This post follows a computational campaign to improve a small binder against an Mth938-like domain-containing protein from Alphaproteobacteria; the sequence used may be only one domain of it. The binder is a 64-residue minibinder: a loop at the start of the chain, then three helices. Every structure and every outcome below is a model's prediction, and none was measured in a laboratory.

Each round introduced one or two substitutions into the best design so far, the incumbent. A variant predicted to be better took its place; otherwise the incumbent stayed.

Target sequence: MSLDITPLVSDGRLMISSYGDGRFTVNDRKVEGSILLYENRVEPWTATEASEITLDSIQPLLNVAENYDILIIGYGELSKMPPKDIRLAAKEKGLVLEWMNSGAAARTFTVLQTEDRRTLAAIIAV

Starting binder sequence: NEKEMVFTKEEVLRLLRIGERFGRAEPILKAVLKELEKIDSEEAKEAYEEVKKILKEYLERKKQ

In silico complex, binder last:
Amino acid sequence: MSLDITPLVSDGRLMISSYGDGRFTVNDRKVEGSILLYENRVEPWTATEASEITLDSIQPLLNVAENYDILIIGYGELSKMPPKDIRLAAKEKGLVLEWMNSGAAARTFTVLQTEDRRTLAAIIAV
Amino acid sequence: NEKEMVFTKEEVLRLLRIGERFGRAEPILKAVLKELEKIDSEEAKEAYEEVKKILKEYLERKKQ
């Protein structure tokens, strides 16, 4: 387990096999804290709760959006609606925004990866 | 404790909607079944049967 929040880069598709206790297992490696998933990379994400999900915080995903179809945002356990600026930015980039709790996000991301759907994700650790 | 990856019915229906948008509904639902097969629990077995029912209903709809 690394205390350094260095990005994890993988040769294969990223798959989430478990989550909980503030961490994820991605391609058999445990990653502490919230994560961004893009370009076969797992990077630390600054958001720790839904109110911290901002357009700026997902900018790395938006920067590569042209190569993707779907943006999954896992907001932790409870949230009502995606922020308007995030909805509009995803639409402008041609991304289908999927806004759901973090467990659902982990499961959904992994299924879409097995079906080779080009998917970006930002998931708050729970 | 870490949680296993057992889908809820709401999540499966969301995946069906996504699959229909991209023309990949049947393969996506089959992928859900495949992920559930990896989990040795009663919850996963119950979810597996529910997803099979959803897939069957989807395929019957497409035949009409």

The site on the target combined a strand region (Ser17 to Gly20, with Arg23, Thr25 and Lys30 nearby), a helical stretch from Ala104 to Glu115, and strand residues Ile70, Val96, Glu98 and Met100. It was chemically mixed. Val111, Leu112, Ile70 and Val96 offered greasy surface, Arg23, Lys30, Arg107 and Arg117 carried positive charge, and Glu98 and Glu115 carried negative charge.

The starting binder laid its loop along the strand region, where its Glu2 paired with the target's Arg23 and Lys30. Its first helix placed Glu11 against Arg107, Arg14 and Arg17 against Glu98, and Leu15 against Thr108, Val111 and Leu112. Its second helix sat near Glu115.

## Round 1: Met5 and Glu11

Binding was evaluated for leucine in place of Met5 together with aspartate in place of Glu11, and the pair was predicted neither to help nor to hurt. The incumbent stayed. In the loop, Met5 had touched Ser17, Ser18, Tyr19, Ala106 and Arg107 of the target; Leu5 kept Ser17, Tyr19 and Arg107 and reached Thr110. On the first helix, Asp11 kept the salt bridge to Arg107 but left Ala104. Both substitutions preserved the basic chemistry, greasy for greasy and acid for acid, which may be why little changed overall.

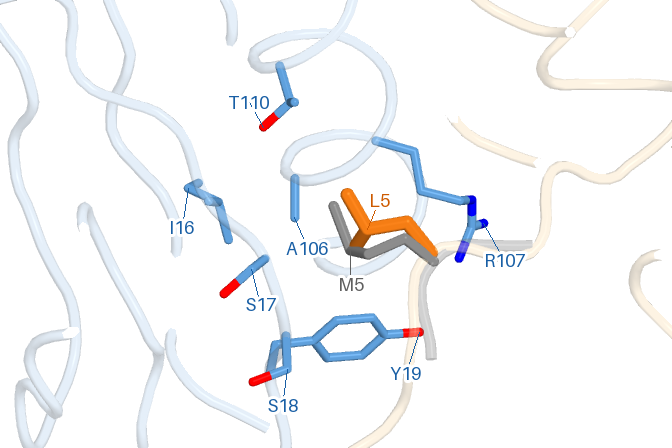
Leucine (orange) in place of the binder's Met5 (gray), with target residues Ile16, Ser17, Ser18, Tyr19, Ala106, Arg107 and Thr110 in blue. These views use one predicted model apiece and draw its polar contacts as dashes; the text follows the consensus of the predictions, so the two can differ.

## Round 2: Ile28

Relative to the incumbent, valine in place of Ile28 was predicted to make the interaction with the target neither stronger nor weaker, so it was not carried forward. Ile28 sat on the second helix against the target's Glu115, and Val28 kept that contact, although neighboring Ala31 lost its own. Valine is only slightly smaller and just as greasy, which probably explains the small effect.

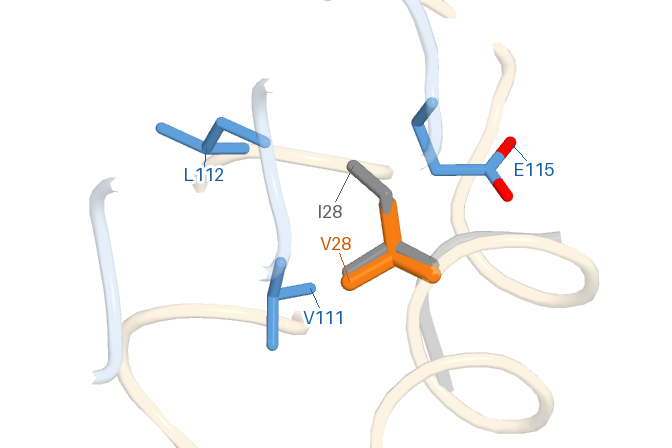
Valine in place of the binder's Ile28, shown with target residues Val111, Leu112 and Glu115.

## Round 3: Met5 and Arg21

For leucine in place of Met5 combined with lysine in place of Arg21, the predicted affinity was a decline from the incumbent, which remained in place. Leu5 again held Ser17, Tyr19 and Arg107 but lost Ser18 and Ala106. Arg21, on the first helix, had lain against the target's Val96, and the shorter Lys21 hardly reached it. Lysine kept the positive charge, so lost reach is a plausible part of the cost, but the pair cannot be separated here.

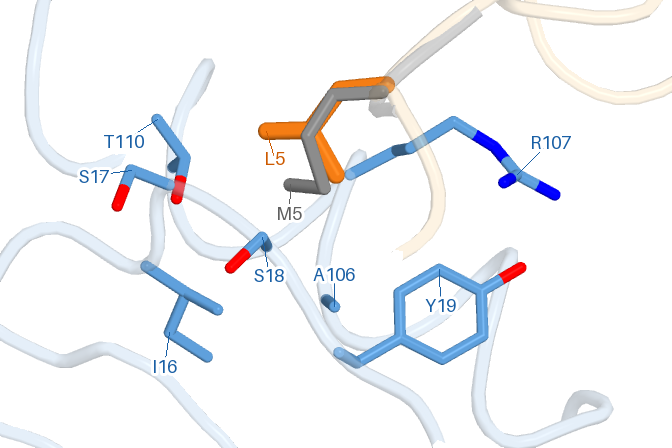
Leucine in place of the binder's Met5, shown with target residues Ile16, Ser17, Ser18, Tyr19, Ala106, Arg107 and Thr110.

## Round 4: Arg14

For the binder carrying phenylalanine in place of Arg14, the predicted association with the target was strongly disfavored relative to the incumbent, and the substitution was dropped. Arg14, on the first helix, had formed a salt bridge with the target's Glu98 and rested against Met100. Phe14 still touched both residues, but an uncharged ring cannot pair with an acid. Losing that charge is the likely reason for the large drop.

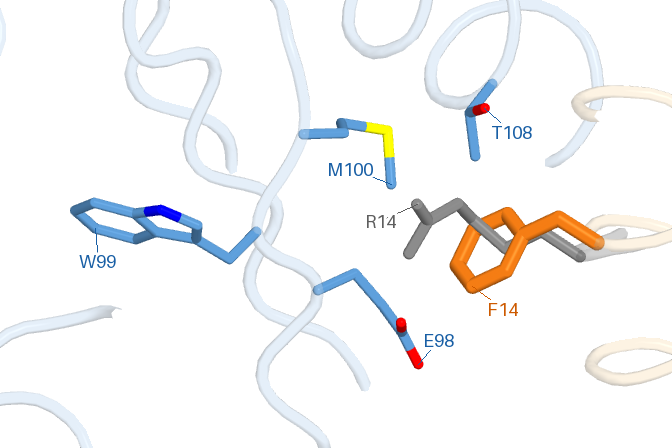
Phenylalanine in place of the binder's Arg14, shown with target residues Glu98, Trp99, Met100 and Thr108.

## Round 5: Ile18

The model estimated that serine in place of Ile18 greatly diminished binding, so the incumbent stayed. Ile18, on the first helix, had rested against the target's Glu98, a contact that nearly vanished with Ser18. The damage spread in the modelled complex: Leu15 lost Thr108 and Leu112, and Arg17 lost its salt bridge with Glu98. Serine is smaller and polar, so it probably could not fill the space that isoleucine had occupied.

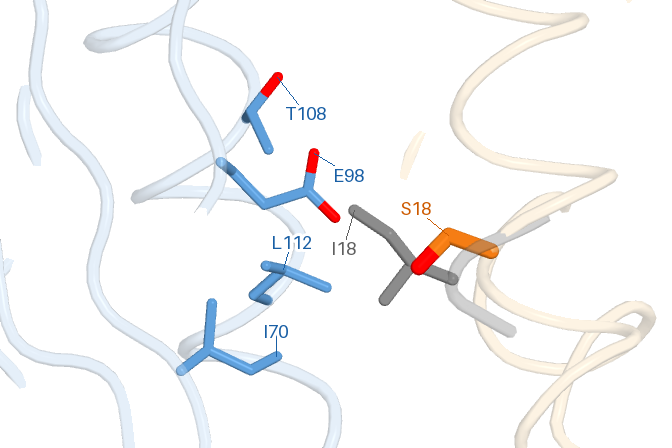
Serine in place of the binder's Ile18, shown with target residues Ile70, Glu98, Thr108 and Leu112.

## Round 6: Met5 and Pro27

The binder with tyrosine in place of Met5 and glutamate in place of Pro27 should bind the target far less avidly than the incumbent, according to the prediction. Neither substitution was kept. Tyr5 held most of the old loop contacts, added Ile16, and its side chain hydrogen-bonded to the backbone of Ile16 and Ser17. At the start of the second helix, position 27 made only marginal contact with Glu115 before and after. The contacts do not account for so large a loss, though placing one acid near another on the target may have contributed.

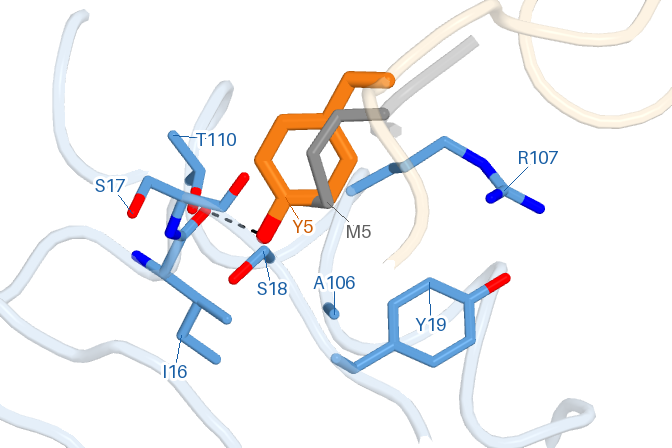
Tyrosine in place of the binder's Met5, shown with target residues Ile16, Ser17, Ser18, Tyr19, Ala106, Arg107 and Thr110.

## Round 7: Arg14

Binding was evaluated for methionine in place of Arg14, which was predicted to hurt it, and the incumbent stayed. Met14 kept the contact with the target's Met100 and gained one with Thr108, but the salt bridge to Glu98 was gone. As with phenylalanine, greasy contact apparently did not make up for the missing positive charge.

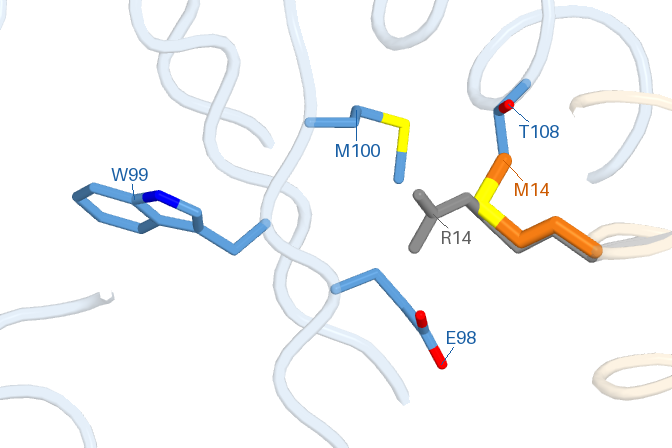
Methionine in place of the binder's Arg14, shown with target residues Glu98, Trp99, Met100 and Thr108.

## Round 8: Lys3 and Ile28

Relative to the incumbent, phenylalanine in place of Lys3 plus asparagine in place of Ile28 was predicted to make the interaction much weaker, and both were discarded. In the loop, residue 3 kept its backbone-to-backbone hydrogen bond with the target's Tyr19, but the side-chain contact disappeared. On the second helix, Asn28 was left with only faint contact to Val111, Leu112 and Glu115. A polar side chain is a poor match for the greasy part of that surface, a likely contributor, although the round does not divide the blame.

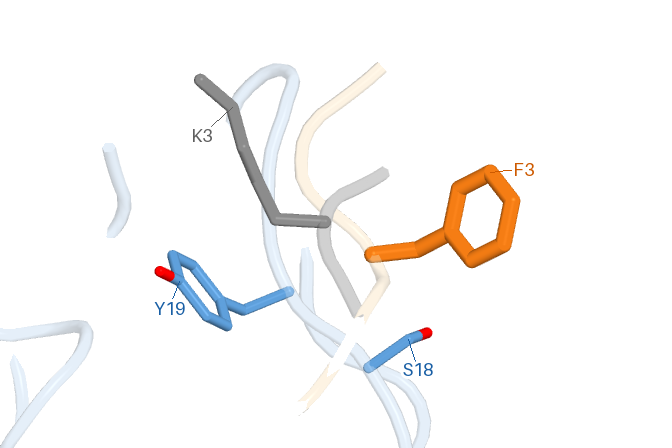
Phenylalanine in place of the binder's Lys3, shown with target residues Ser18 and Tyr19.

## Round 9: Val6 and Arg24

For tyrosine in place of Val6 with asparagine in place of Arg24, the predicted affinity was again a decline from the incumbent, which was retained. In the loop, Val6 had made little contact; at Tyr6 the binder's backbone hydrogen-bonded to the target's Arg107. On the second helix, Arg24 had formed a salt bridge with Glu115 while sitting near the like-charged Arg117. Asn24, having no charge, lost the first and relieved the second. The lost salt bridge may have mattered more, but the two substitutions came together.

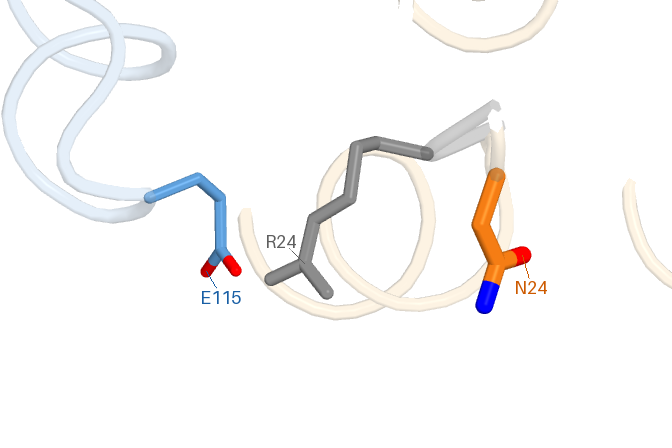
Asparagine in place of the binder's Arg24, shown with target residue Glu115.

## Round 10: Glu2 and Leu15

For the binder carrying tyrosine in place of Glu2 and isoleucine in place of Leu15, the predicted association was on par with the incumbent, so nothing was carried forward. Glu2, in the loop, had paired with the target's Arg23 and Lys30 and hydrogen-bonded to Ser18. Tyr2 gave up those salt bridges for broad contact with Ser18, Tyr19, Gly20, Arg23 and Lys30, plus a hydrogen bond to Arg23. On the first helix, Ile15 kept Thr108 but lost Val111 and Leu112. Gains at one position may have offset losses at the other.

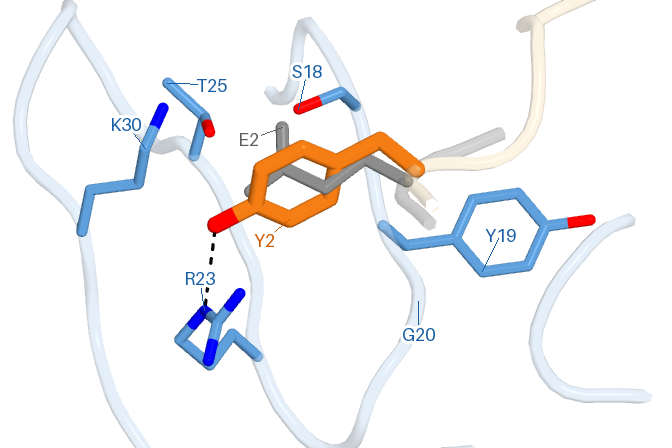
Tyrosine in place of the binder's Glu2, shown with target residues Ser18, Tyr19, Gly20, Arg23, Thr25 and Lys30.

## Round 11: Glu11

The model estimated that aspartate in place of Glu11, this time alone, boosted binding, and the variant became the new incumbent. Glu11 had touched the target's Ala104 and formed a salt bridge with Arg107. Asp11 kept the salt bridge and settled against Arg107 itself, while the binder's Ile18 gained contact with Leu112. The shorter acid seems to suit this spot, though the contacts explain the gain only partly. Set beside round 1, where the same change came with Leu5 and gave no gain, the result suggests that Met5 was worth keeping.

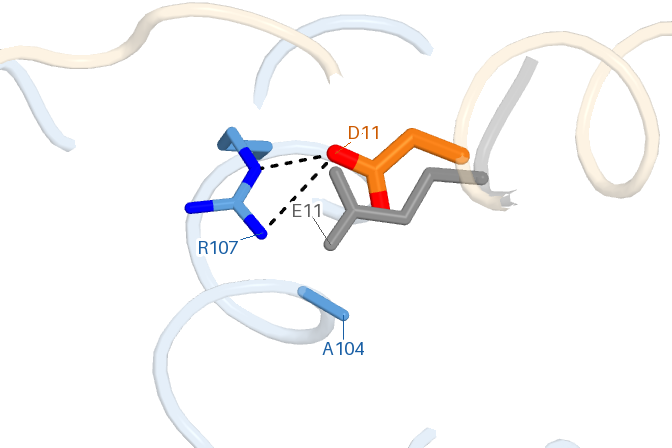
Aspartate in place of the binder's Glu11, shown with target residues Ala104 and Arg107.

## Round 12: Arg21 and Pro27

The binder with glutamate in place of Arg21 and isoleucine in place of Pro27 should bind the target less avidly than the incumbent, by prediction, and the Asp11 design stayed. Glu21 nearly lost the contact with the target's Val96, as Lys21 had in round 3. Ile27 gained contact with Glu115, but that did not rescue the pair. The shorter side chain at position 21 is a plausible culprit, not an isolated one.

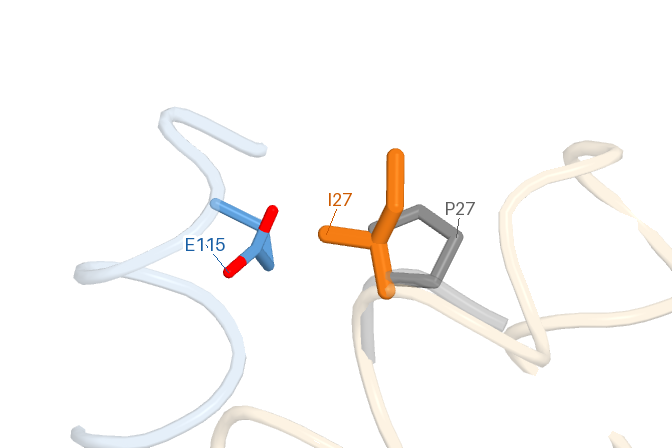
Isoleucine in place of the binder's Pro27, shown with target residue Glu115.

## Round 13: Val51

Binding was evaluated for alanine in place of Val51, which was predicted to help, and Ala51 joined Asp11 in the new incumbent. Position 51 lies on the third helix and had no steady contact with the target before or after. The interface therefore does not explain the gain. Any effect would have to be indirect, perhaps through the smaller side chain's fit within the binder.

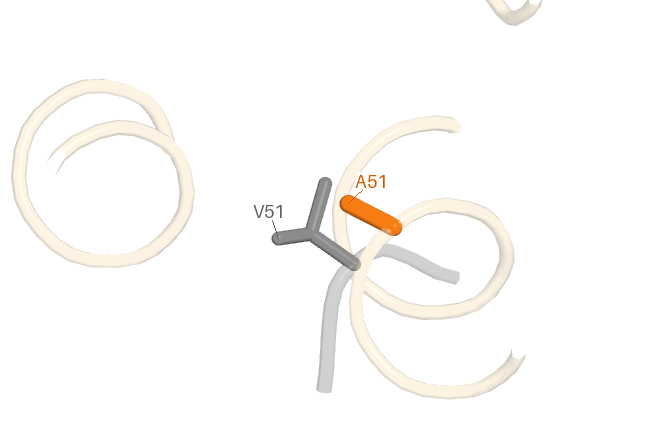
Alanine in place of the binder's Val51, with no target residue close enough to be drawn.

## Round 14: Glu42

Relative to the incumbent, proline in place of Glu42 was predicted to make the interaction neither stronger nor weaker, and it was not kept. This position, also on the third helix, had no steady contact with the target in either version, which fits the lack of any visible effect.

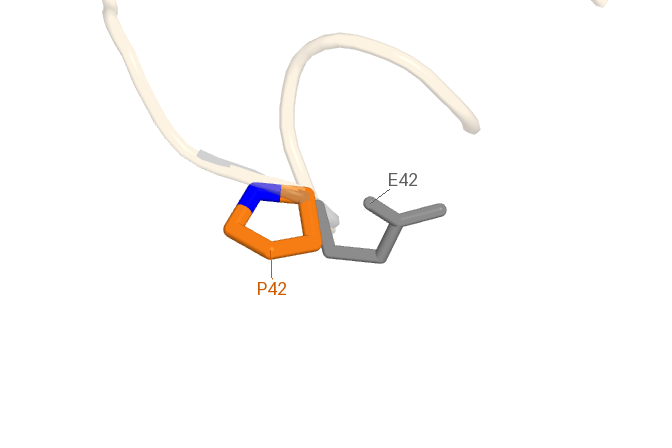
Proline in place of the binder's Glu42, with no target residue close enough to be drawn.

## Round 15: Phe7 and Phe22

For aspartate in place of Phe7 with isoleucine in place of Phe22, the predicted affinity declined from the incumbent, which stayed. Phe7, in the loop, had covered the target's Arg107 and Val111, and Asp7 kept only traces of both contacts. On the first helix, Phe22 had touched Asp69, Ile70 and Val96, whereas Ile22 touched only Arg117. A new salt bridge from Arg21 to Glu98 did not compensate. Two aromatic side chains were lost at once, which probably hurt, but their shares are unknown.

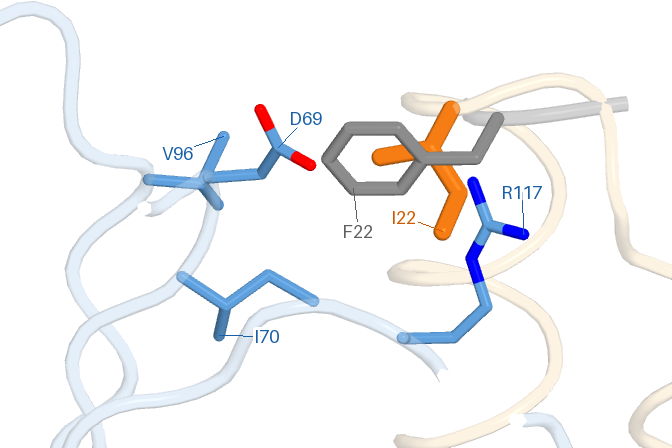
Isoleucine in place of the binder's Phe22, shown with target residues Asp69, Ile70, Val96 and Arg117.

## Round 16: Arg14 and Phe22

For the binder carrying glutamine in place of Arg14 and methionine in place of Phe22, the predicted association was disfavored relative to the incumbent, so both were dropped. In this incumbent, Arg14 touched the target's Met100 without a listed salt bridge to Glu98, and Gln14 kept that contact. Met22 held Ile70 and gained Arg117 but lost Asp69 and Val96. Removing a positive charge near Glu98 and an aromatic ring near Ile70 may each have cost something.

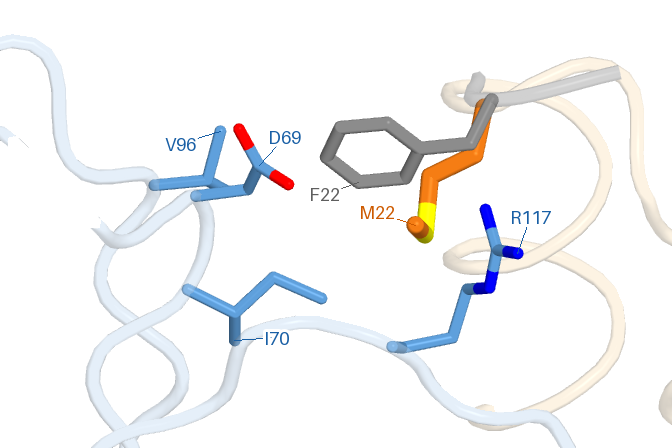
Methionine in place of the binder's Phe22, shown with target residues Asp69, Ile70, Val96 and Arg117.

## Round 17: Glu2 and Ile28

The model estimated that leucine in place of Glu2 together with tyrosine in place of Ile28 boosted binding, and both entered the new incumbent. In the loop, Glu2 had hydrogen-bonded to the target's Ser18 and Thr25 and paired with Lys30. Leu2 exchanged all of that for contact with Ser18, Tyr19, Gly20 and Arg23. On the second helix, Tyr28 kept Glu115, added Leu112 and hydrogen-bonded to Arg117. Tyrosine's mix of aromatic surface and polar group plausibly suited that neighborhood, but the gain belongs to the pair.

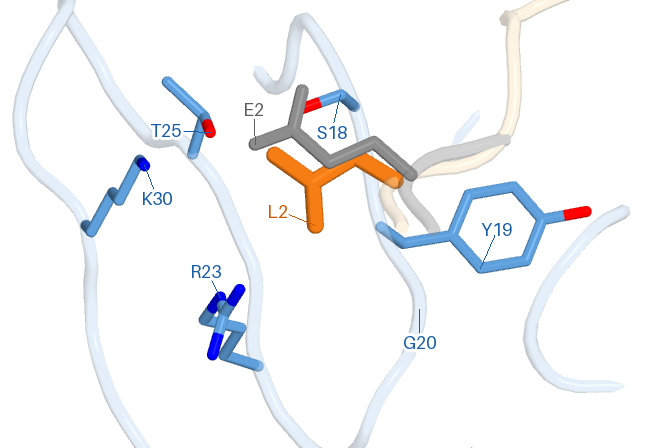
Leucine in place of the binder's Glu2, shown with target residues Ser18, Tyr19, Gly20, Arg23, Thr25 and Lys30.

## Round 18: Tyr28 and Ala51

The binder with isoleucine in place of Tyr28 and valine in place of Ala51, both returns to the starting residues, should bind the target less avidly than the incumbent, again by prediction. The incumbent stayed. Ile28 kept Glu115 but lost Leu112 and the hydrogen bond to Arg117, while position 51 still had no steady contact. The loss of Tyr28's extra contacts is a reasonable partial explanation, and round 13 suggests that Val51 may have contributed too.

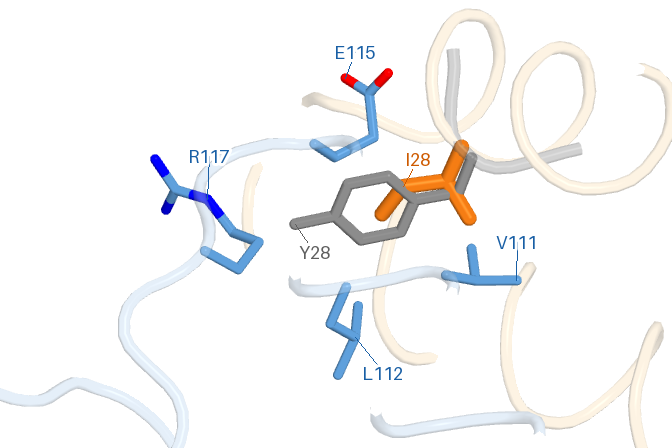
Isoleucine in place of the binder's Tyr28, shown with target residues Val111, Leu112, Glu115 and Arg117.

## The final design and what this target wants

The best design overall was the incumbent from round 17, carrying Leu2, Asp11, Tyr28 and Ala51. It was predicted to bind far better than the starting binder, with a confidently modelled interface.

Final binder sequence: NLKEMVFTKEDVLRLLRIGERFGRAEPYLKAVLKELEKIDSEEAKEAYEEAKKILKEYLERKKQ

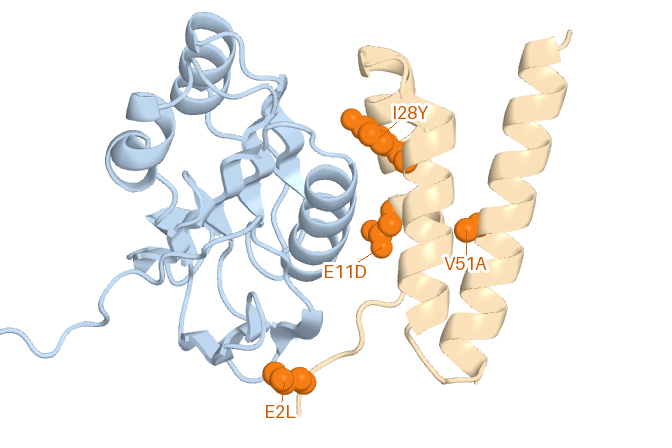
The whole final complex, with the target in pale blue, the binder in pale orange and the side chains that differ from the start as orange spheres.

The predictions favor a binder that matches this site's patchwork of charge and grease. On the first helix, position 11 wants a short acid facing the target's Arg107. Position 14 wants arginine near Glu98: phenylalanine and methionine each looked worse alone, and glutamine looked worse in a pair. Position 18 wants a greasy side chain, since serine was strongly disfavored. Arginine at 21 and phenylalanine at 22 are the safer choices, though their replacements were tried only in pairs.

In the loop, methionine at position 5 held up better than leucine or tyrosine, with the comparison between rounds 1 and 11 as the clearest support. Phenylalanine at 7 also looks worth keeping, on paired evidence. Position 2 is more flexible: glutamate, tyrosine and leucine all made usable contacts, and leucine was part of the best pair.

On the second helix, position 28 accepts isoleucine or valine, and tyrosine looks most promising beside Leu112, Glu115 and Arg117. Asparagine there fell in a poor pair. Arginine at 24 is best left to face Glu115.

The main things to avoid are removing positive charge near Glu98 and putting small or polar side chains where the first helix needs bulk. Positions away from the interface deserve attention as well, since alanine at 51 was predicted to help for reasons the contacts do not reveal.